Side-chain replacements in a minibinder against a Moumouvirus repeat protein

The target is a repeat protein from Moumouvirus.

Target sequence: MNISSDNVSLFKDDKMDICTHENNLDRTKEFIKYFSFINKFGIIHTNKYYVKCNLALLTFHNKLTLSKYIFNVPEDFEKIQALGINYINYYPNIYHQYNVSRNNKLIILFGTTIINNITYNIVSNIVVSFKNNLPKIIDHCLFIM

Starting binder: MTTLEKILKVIKQIRKLVNKDPKRAYQKIFEMKDLLEQYHREANEKGSKKMMRTLKKLLKEFDKLDGKVWDAMEKLNQ

Modelled complex:
């Protein structure tokens, strides 16, 4: 009657999921390739991948001040584009992924964007649900540096 | 067959499949994506402004079809 070891079992399951990449890797790679494609040609495609959620945009002003903006996506994509963020060139082979829950992954992408002829570095922290093999973005934190 | 002709063929296939077999239409969306990337590379290699204008039109069609296929996939999961 060893019922009180649920927390230890949960940690073991999470660690084993991290070590086994053959079952979920193709879905993550497919998502990254597709998401990189749509962002390469414009951030404001009608992107059905977003569940109605917040997109946090974090920017530095003059390398001294961090600013945070909250958008309601997909509705606010035109507002983001109006800031001059029209495309993101993600590096398709450089990413991290972490299991957040049974259906959700945190995917960290890196890339660049150009705003008024100035190249900025981009980091995107994206929480993606793979429920029913249909990837949906449920949270996005976009850093422009 | 040219890359453009392949793209147009895949568009027709997606339109026929979207309501009958959304999972297969979804696979065709990925095929269309790969062809659009190839077309973009070809346009850049040639320096063709005409091909870049055509690519912009094809990307608008891709966005429309992708949305329809995702909507159909969501209904299938209900």
């Amino acid at each position: 009657m060893n019922i009180s070891s649920d927390n230890v079992s949960l940690f073991k399951d999470d660690k084993m999921d991290i070590c086994t990449h053959e079952n979920n890797l193709d879905r993550t790679k497919e998502f990254i390739k597709y998401f990189s494609f749509i962002n390469k040609f414009g951030i404001i495609h009608t992107n059905k991948y977003y569940v109605k959620c917040n997109l946090a945009l974090l920017t530095f002003h003059n390398k001294l001040t961090l600013s945070k903006y909250i958008f309601n996506v997909p509705e606010d994509f035109e507002k983001i584009q109006a800031l001059g963020i029209n495309y993101i060139n993600y590096y398709p082979n450089i990413y991290h992924q972490y299991n957040v829950s049974r259906n959700n992954k945190l995917i960290i992408l890196f890339g660049t964007t150009i705003i008024n002829n100035i190249t900025y570095n981009i980091v995107s922290n994206i929480v993606v649900s793979f429920k029913n093999n249909l990837p949906k973005i449920i949270d996005h934190c976009l850093f422009i540096m | 067959m040219t890359t453009l002709e392949k793209i147009l063929k895949v568009i027709k296939q997606i339109r026929k499949l979207v309501n009958k077999d959304p999972k297969r239409a979804y696979q065709k969306i990925f095929e269309m994506k790969d062809l659009l990337e190839q077309y973009h590379r070809e346009a850049n290699e040639k320096g063709s402004k005409k091909m870049m204008r055509t690519l912009k039109k094809l990307l608008k069609e891709f966005d429309k079809l992708d949305g329809k296929v995702w909507d159909a996939m969501e209904k299938l999961n209900q």

All structures and outcomes described here are computed predictions, and none has been checked by experiment.

The first candidate alters the binder by F62V+N77M, in helix 3 and the terminal loop. The starting design cannot be placed reliably on the target, so neither original residue has contacts to assign. The predicted grip loosens. The variant is no easier to place, and we cannot tell which replacement is responsible.

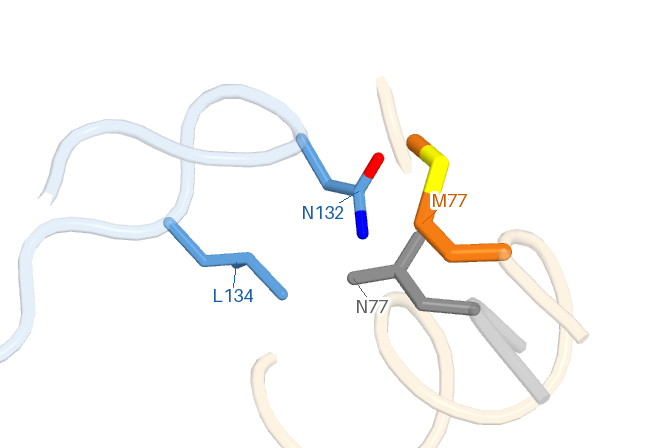
N77M is shown with the old side chain in gray, the new one in orange, and target Asn132 and Leu134 in blue. These views use one predicted model apiece and draw its polar contacts as dashes; the text goes by what most predictions agree on, which may be fewer bonds.

The next candidate, F62Y, adds a hydroxyl to the binder's Phe62, whose partners are still undefined. In its presence, modelled binding appears diminished. The placement remains uncertain and offers no structural explanation, and the starting design stays the current lead.

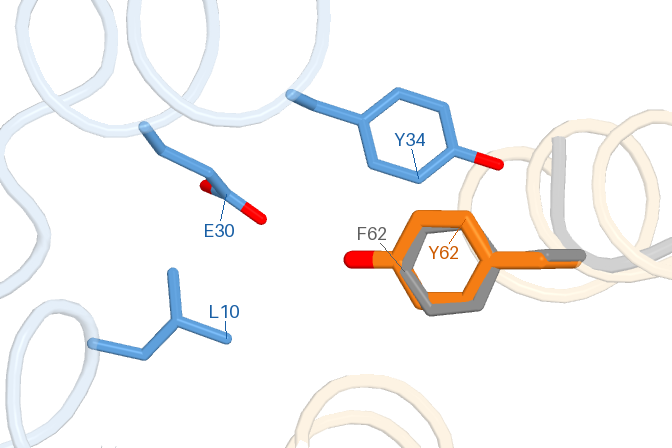
F62Y is shown with target Leu10, Glu30 and Tyr34, with the old binder laid onto the new pose.

W70H+E74D shrinks an aromatic ring and shortens an acid one turn apart on binder helix 3, again with no dependable prior contacts. The pair is predicted to be strongly beneficial and becomes the current lead. The binder now has a defined pose: His70 lies against target Tyr34, Lys48, Tyr49 and Leu134, while Asp74 forms a salt bridge with target Lys136. The smaller side chains may let the helix seat properly, though this comparison cannot divide the credit.

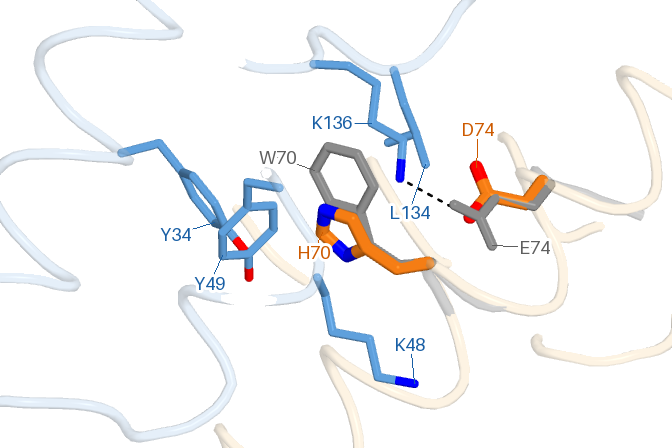
W70H+E74D is shown with target Tyr34, Lys48, Tyr49, Leu134 and Lys136, with the old binder laid onto the new pose.

D63K reverses a charge on helix 3, where the binder's Asp63 touches target Ile43 and His45 and hydrogen-bonds to the His45 backbone. The computed grip tightens, and the replacement is carried forward. Lys63 keeps only the Ile43 contact in this model, so the contacts alone do not explain the gain. Perhaps its flexible methylene chain suits that hydrophobic loop residue better than a short carboxylate does.

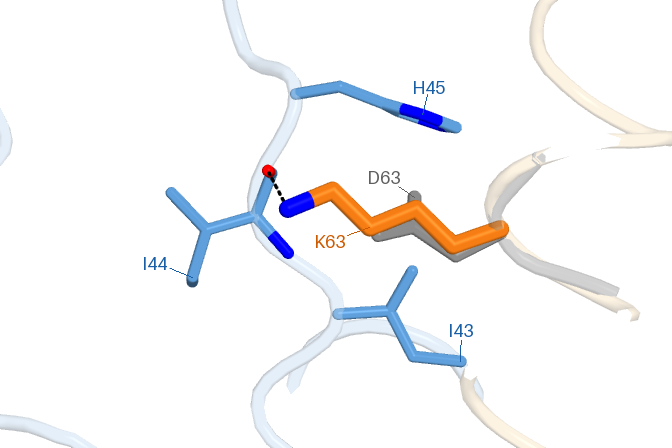
D63K is shown beside target Ile43, Ile44 and His45.

A turn along the helix, D66M replaces the binder's Asp66, which rests against target Tyr34 and hydrogen-bonds to both Tyr34 and Tyr49. With methionine present, predicted binding is greatly diminished. The binder no longer has a reliable placement, probably because a thioether cannot stand in for the carboxylate as an acceptor for the tyrosine hydroxyls.

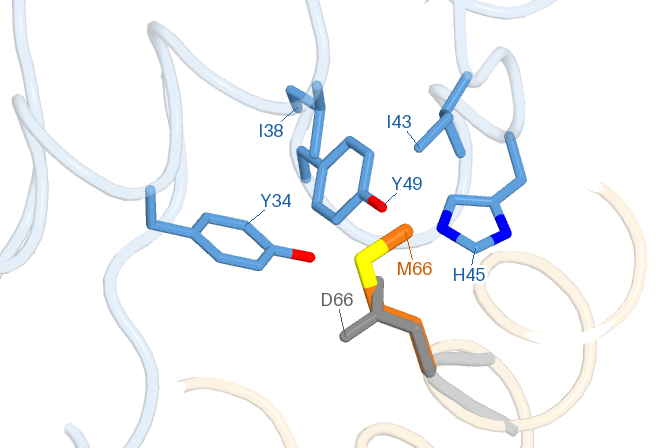
D66M is laid onto the earlier pose, with target Tyr34, Ile38, Ile43, His45 and Tyr49.

D66L exchanges the same tyrosine-bonded aspartate for a nonpolar residue of similar shape. Applied to the current lead, it is predicted to be severely detrimental. The pose again becomes uncertain. Since neither a flexible nor a branched hydrophobe serves, this position likely depends on its polar bonds.

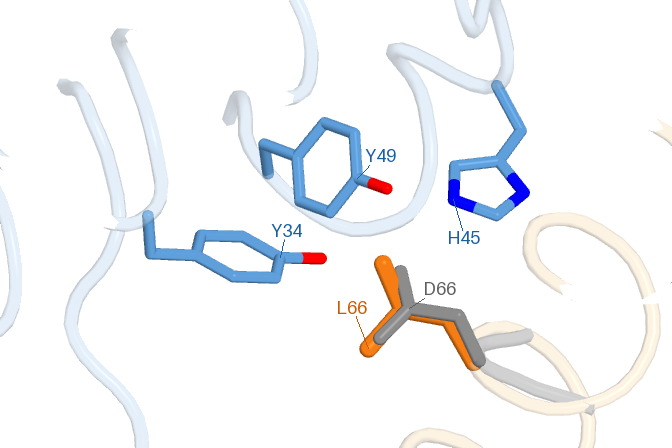
D66L is laid onto the earlier pose, with target Tyr34, His45 and Tyr49.

On helix 2, the binder is altered by K33E, at a lysine that leans on target Phe37. Its modelled grip is much loosened. Glu33 touches target Tyr34 and Phe37, and salt bridges appear from binder Asp34 to target Lys33 and from binder Glu37 to target Lys40, while binder Lys63 leaves target Ile43. The cost of holding a carboxylate against aromatic rings plausibly outweighs the added contacts.

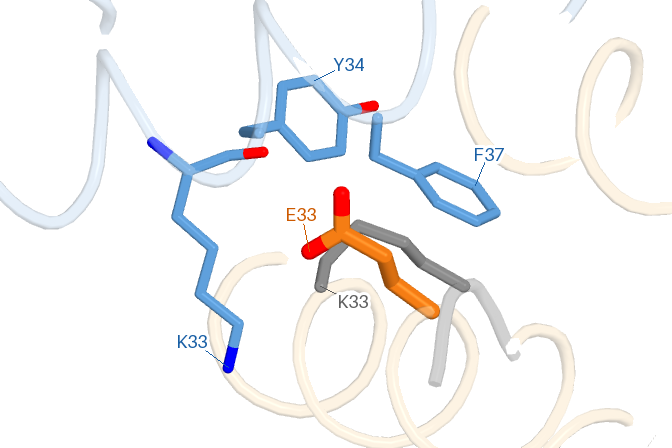
The binder's K33E is shown with target Lys33, Tyr34 and Phe37.

L59G removes a helix 3 side chain that sits against target Phe41. In its presence, computed binding appears sharply diminished. Gly59 only grazes Phe41, binder His40 loses that ring, and binder Phe62 and Lys63 lose target Ile43. Binder Tyr26, Ile29 and Phe62 pick up target Tyr34 instead. The leucine seems to hold this end of the interface in place, and glycine may also destabilize the helix.

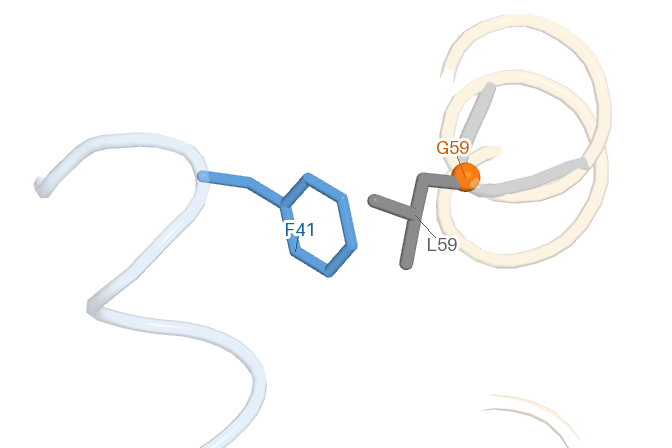
L59G is shown with target Phe41, with the old binder laid onto the new pose.

K63Y puts an aromatic ring where the binder's lysine meets target Ile43. It is predicted to be highly detrimental to binding. Tyr63 contacts target Ile38 and His45, binder Phe62 trades target Ile43 for Tyr34 and Ile38, and binder Ile29 also reaches Tyr34. The rigid ring apparently disturbs the fit along the target loop, so simply being rid of the original negative charge is not enough.

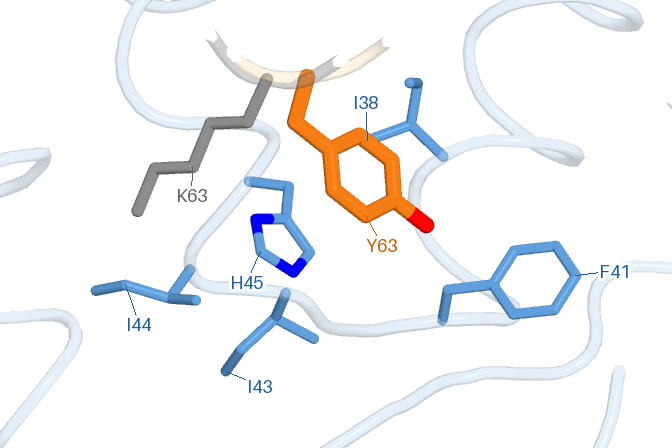
K63Y is shown among target Ile38, Phe41, Ile43, Ile44 and His45.

The binder is next altered by H70L, at a histidine that in the current lead touches target Lys48, Tyr49 and Leu134. The expected grip slackens greatly. Leu70 keeps Lys48 and Tyr49 but loses Leu134, and the pose shifts. New contacts form, including a hydrogen bond from the binder's Gly67 backbone to target Lys48, but binder His40 comes off target Phe41, and binder Phe62 and Lys63 off target Ile43. A small, flat, polar ring may fit here in a way that leucine cannot.

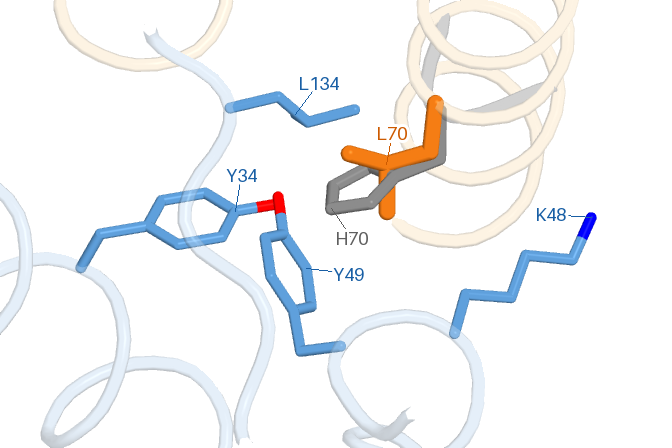
H70L is shown with target Tyr34, Lys48, Tyr49 and Leu134, with the old binder laid onto the new pose.

H70W+N77D returns that histidine to tryptophan and changes the binder's loop residue Asn77, which touches target Asn132 and hydrogen-bonds to the Asn133 backbone. With both present, modelled binding appears much diminished. Locally there are gains, as Trp70 adds target Lys136 and Asp77 adds hydrogen bonds to target Asn133 and the Leu134 backbone. Yet the same Phe41 and Ile43 contacts disappear as with H70L. Bulk at position 70 may lever the far end away, although the effect of Asp77 cannot be separated.

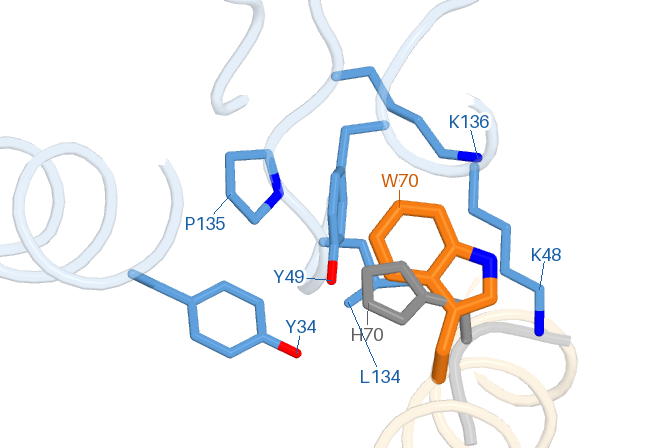
H70W is shown with target Tyr34, Lys48, Tyr49, Leu134, Pro135 and Lys136.

K33R+L76N changes the binder lysine lying on target Phe37, together with a loop leucine that just brushes target Asn133. The combination is predicted to be detrimental. Arg33 keeps Phe37 and forms a salt bridge with target Glu30, but also presses against the target's own Lys33, while Asn76 has no lasting contact. Repulsion between the positive charges may offset the bridge, though losing the leucine could also matter.

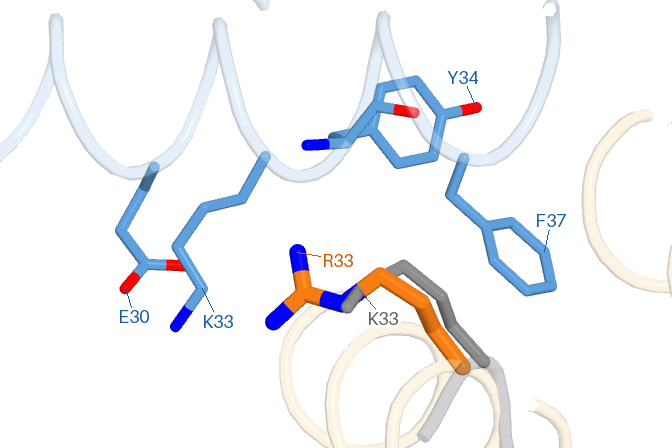
The binder's K33R is shown with target Glu30, Lys33, Tyr34 and Phe37.

K33M swaps that same binder lysine beside target Phe37 for an uncharged chain of similar reach. The predicted grip tightens, and this candidate becomes the current lead. Met33 nestles against target Lys33, Tyr34 and Phe37, and binder Phe30 also reaches target Lys33. The salt bridges from binder Asp34 and Glu37 form, while binder Asp66 and His70 give up target Tyr49. Because K33E produces those bridges too, the likelier advantage is a nonpolar side chain on the aromatic patch.

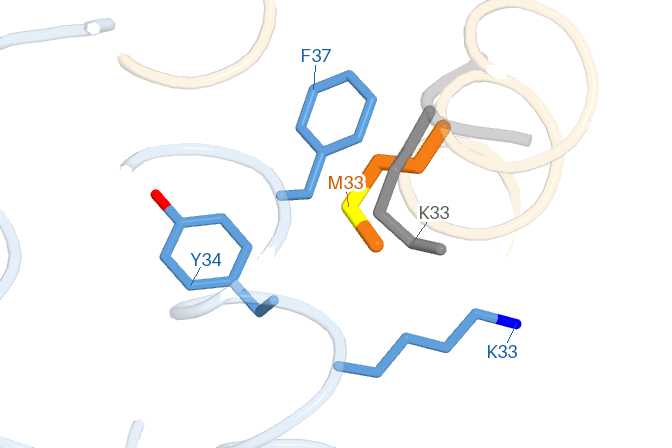
The binder's K33M is shown with target Lys33, Tyr34 and Phe37.

M33D+L59A replaces that methionine and trims binder Leu59, which now touches target Phe37 and Phe41. In their presence, computed binding appears greatly diminished. No dependable pose remains. Either change could be responsible, as the pair resembles both the earlier acid at position 33 and the earlier truncation at 59.

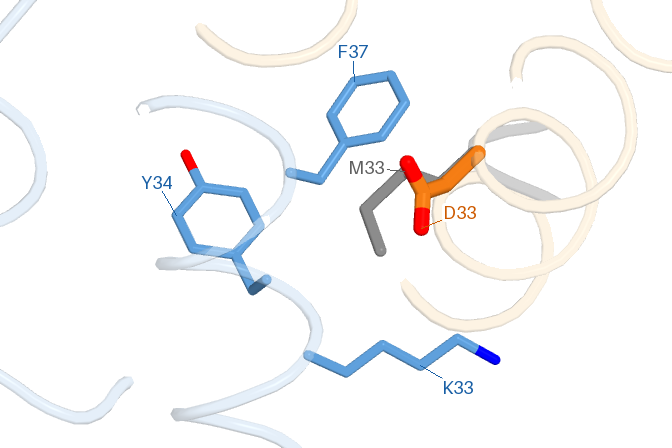
M33D is laid onto the earlier pose, with target Lys33, Tyr34 and Phe37.

D34N neutralizes the helix 2 aspartate that pairs with target Lys33. Applied to this binder, it is predicted to be roughly neutral for binding, and the current lead keeps Asp34. The asparagine hydrogen-bonds to the same lysine, suggesting that a polar partner suffices here without a full charge.

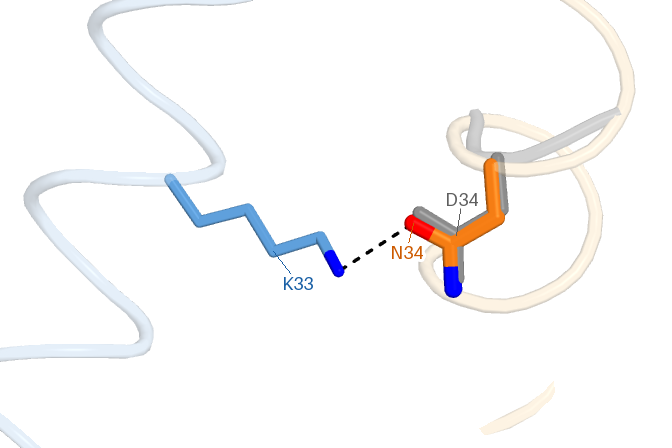
D34N is shown beside target Lys33.

The binder is altered by F62I, at the helix 3 ring that now spans target Phe37 and Ile43. Its modelled grip is greatly loosened. Ile62 finds no stable partner, binder Leu59 loses target Phe37, and binder Asp66 loses target His45. New contacts from binder Ile29, Glu37 and His70 do not compensate. The shorter, beta-branched side chain probably cannot fill the space that the ring occupies.

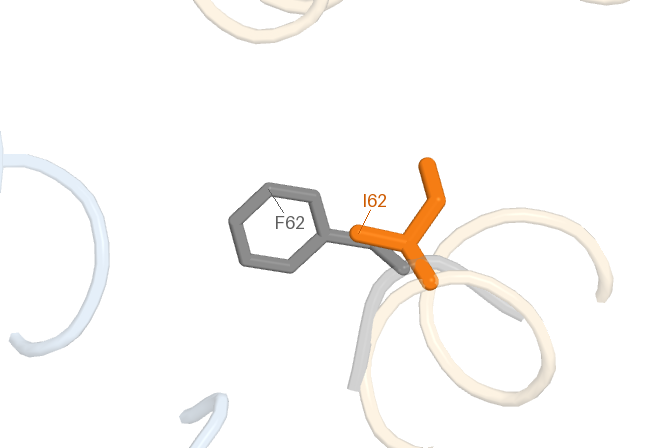
F62I is shown with the old binder laid onto the new pose, with no target residue near enough to draw.

The best design overall carries K33M+D63K+W70H+D74 in place of the starting residues, the last arising from E74D. It has a confidently modelled interface and is predicted to bind far better than the start.

Final binder: MTTLEKILKVIKQIRKLVNKDPKRAYQKIFEMMDLLEQYHREANEKGSKKMMRTLKKLLKEFKKLDGKVHDAMDKLNQ

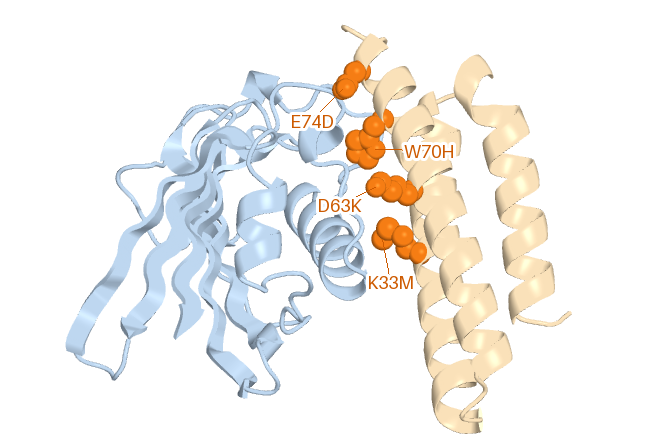
The final complex is shown with the target in pale blue, the binder in pale orange, and side chains that differ from the start as orange spheres.

The predictions favor a binder that covers the target's Tyr34, Phe37, Phe41 and Ile43 with well-fitted, largely nonpolar side chains from helices 2 and 3. On the binder, that means methionine at 33, leucine at 59 and phenylalanine at 62, supported by Phe30, Leu36 and His40, with a flexible lysine at 63 along the target loop.

Further along helix 3 they favor compact polar residues: Asp66 to hydrogen-bond with target Tyr34 and His45, and His70 to fit among target Tyr34, Lys48 and Leu134. Binder acids at 34, 37, 71 and 74 meet target Lys33, Lys40, Lys48 and Lys136 respectively, although an amide does about as well at 34.

The models argue against an acid at binder position 33, truncation at 59, isoleucine at 62, tyrosine at 63, and hydrophobic replacements at 66 or 70. Extra local contacts are not expected to help when the binder gives up its hold on target Phe41 and Ile43 to make them.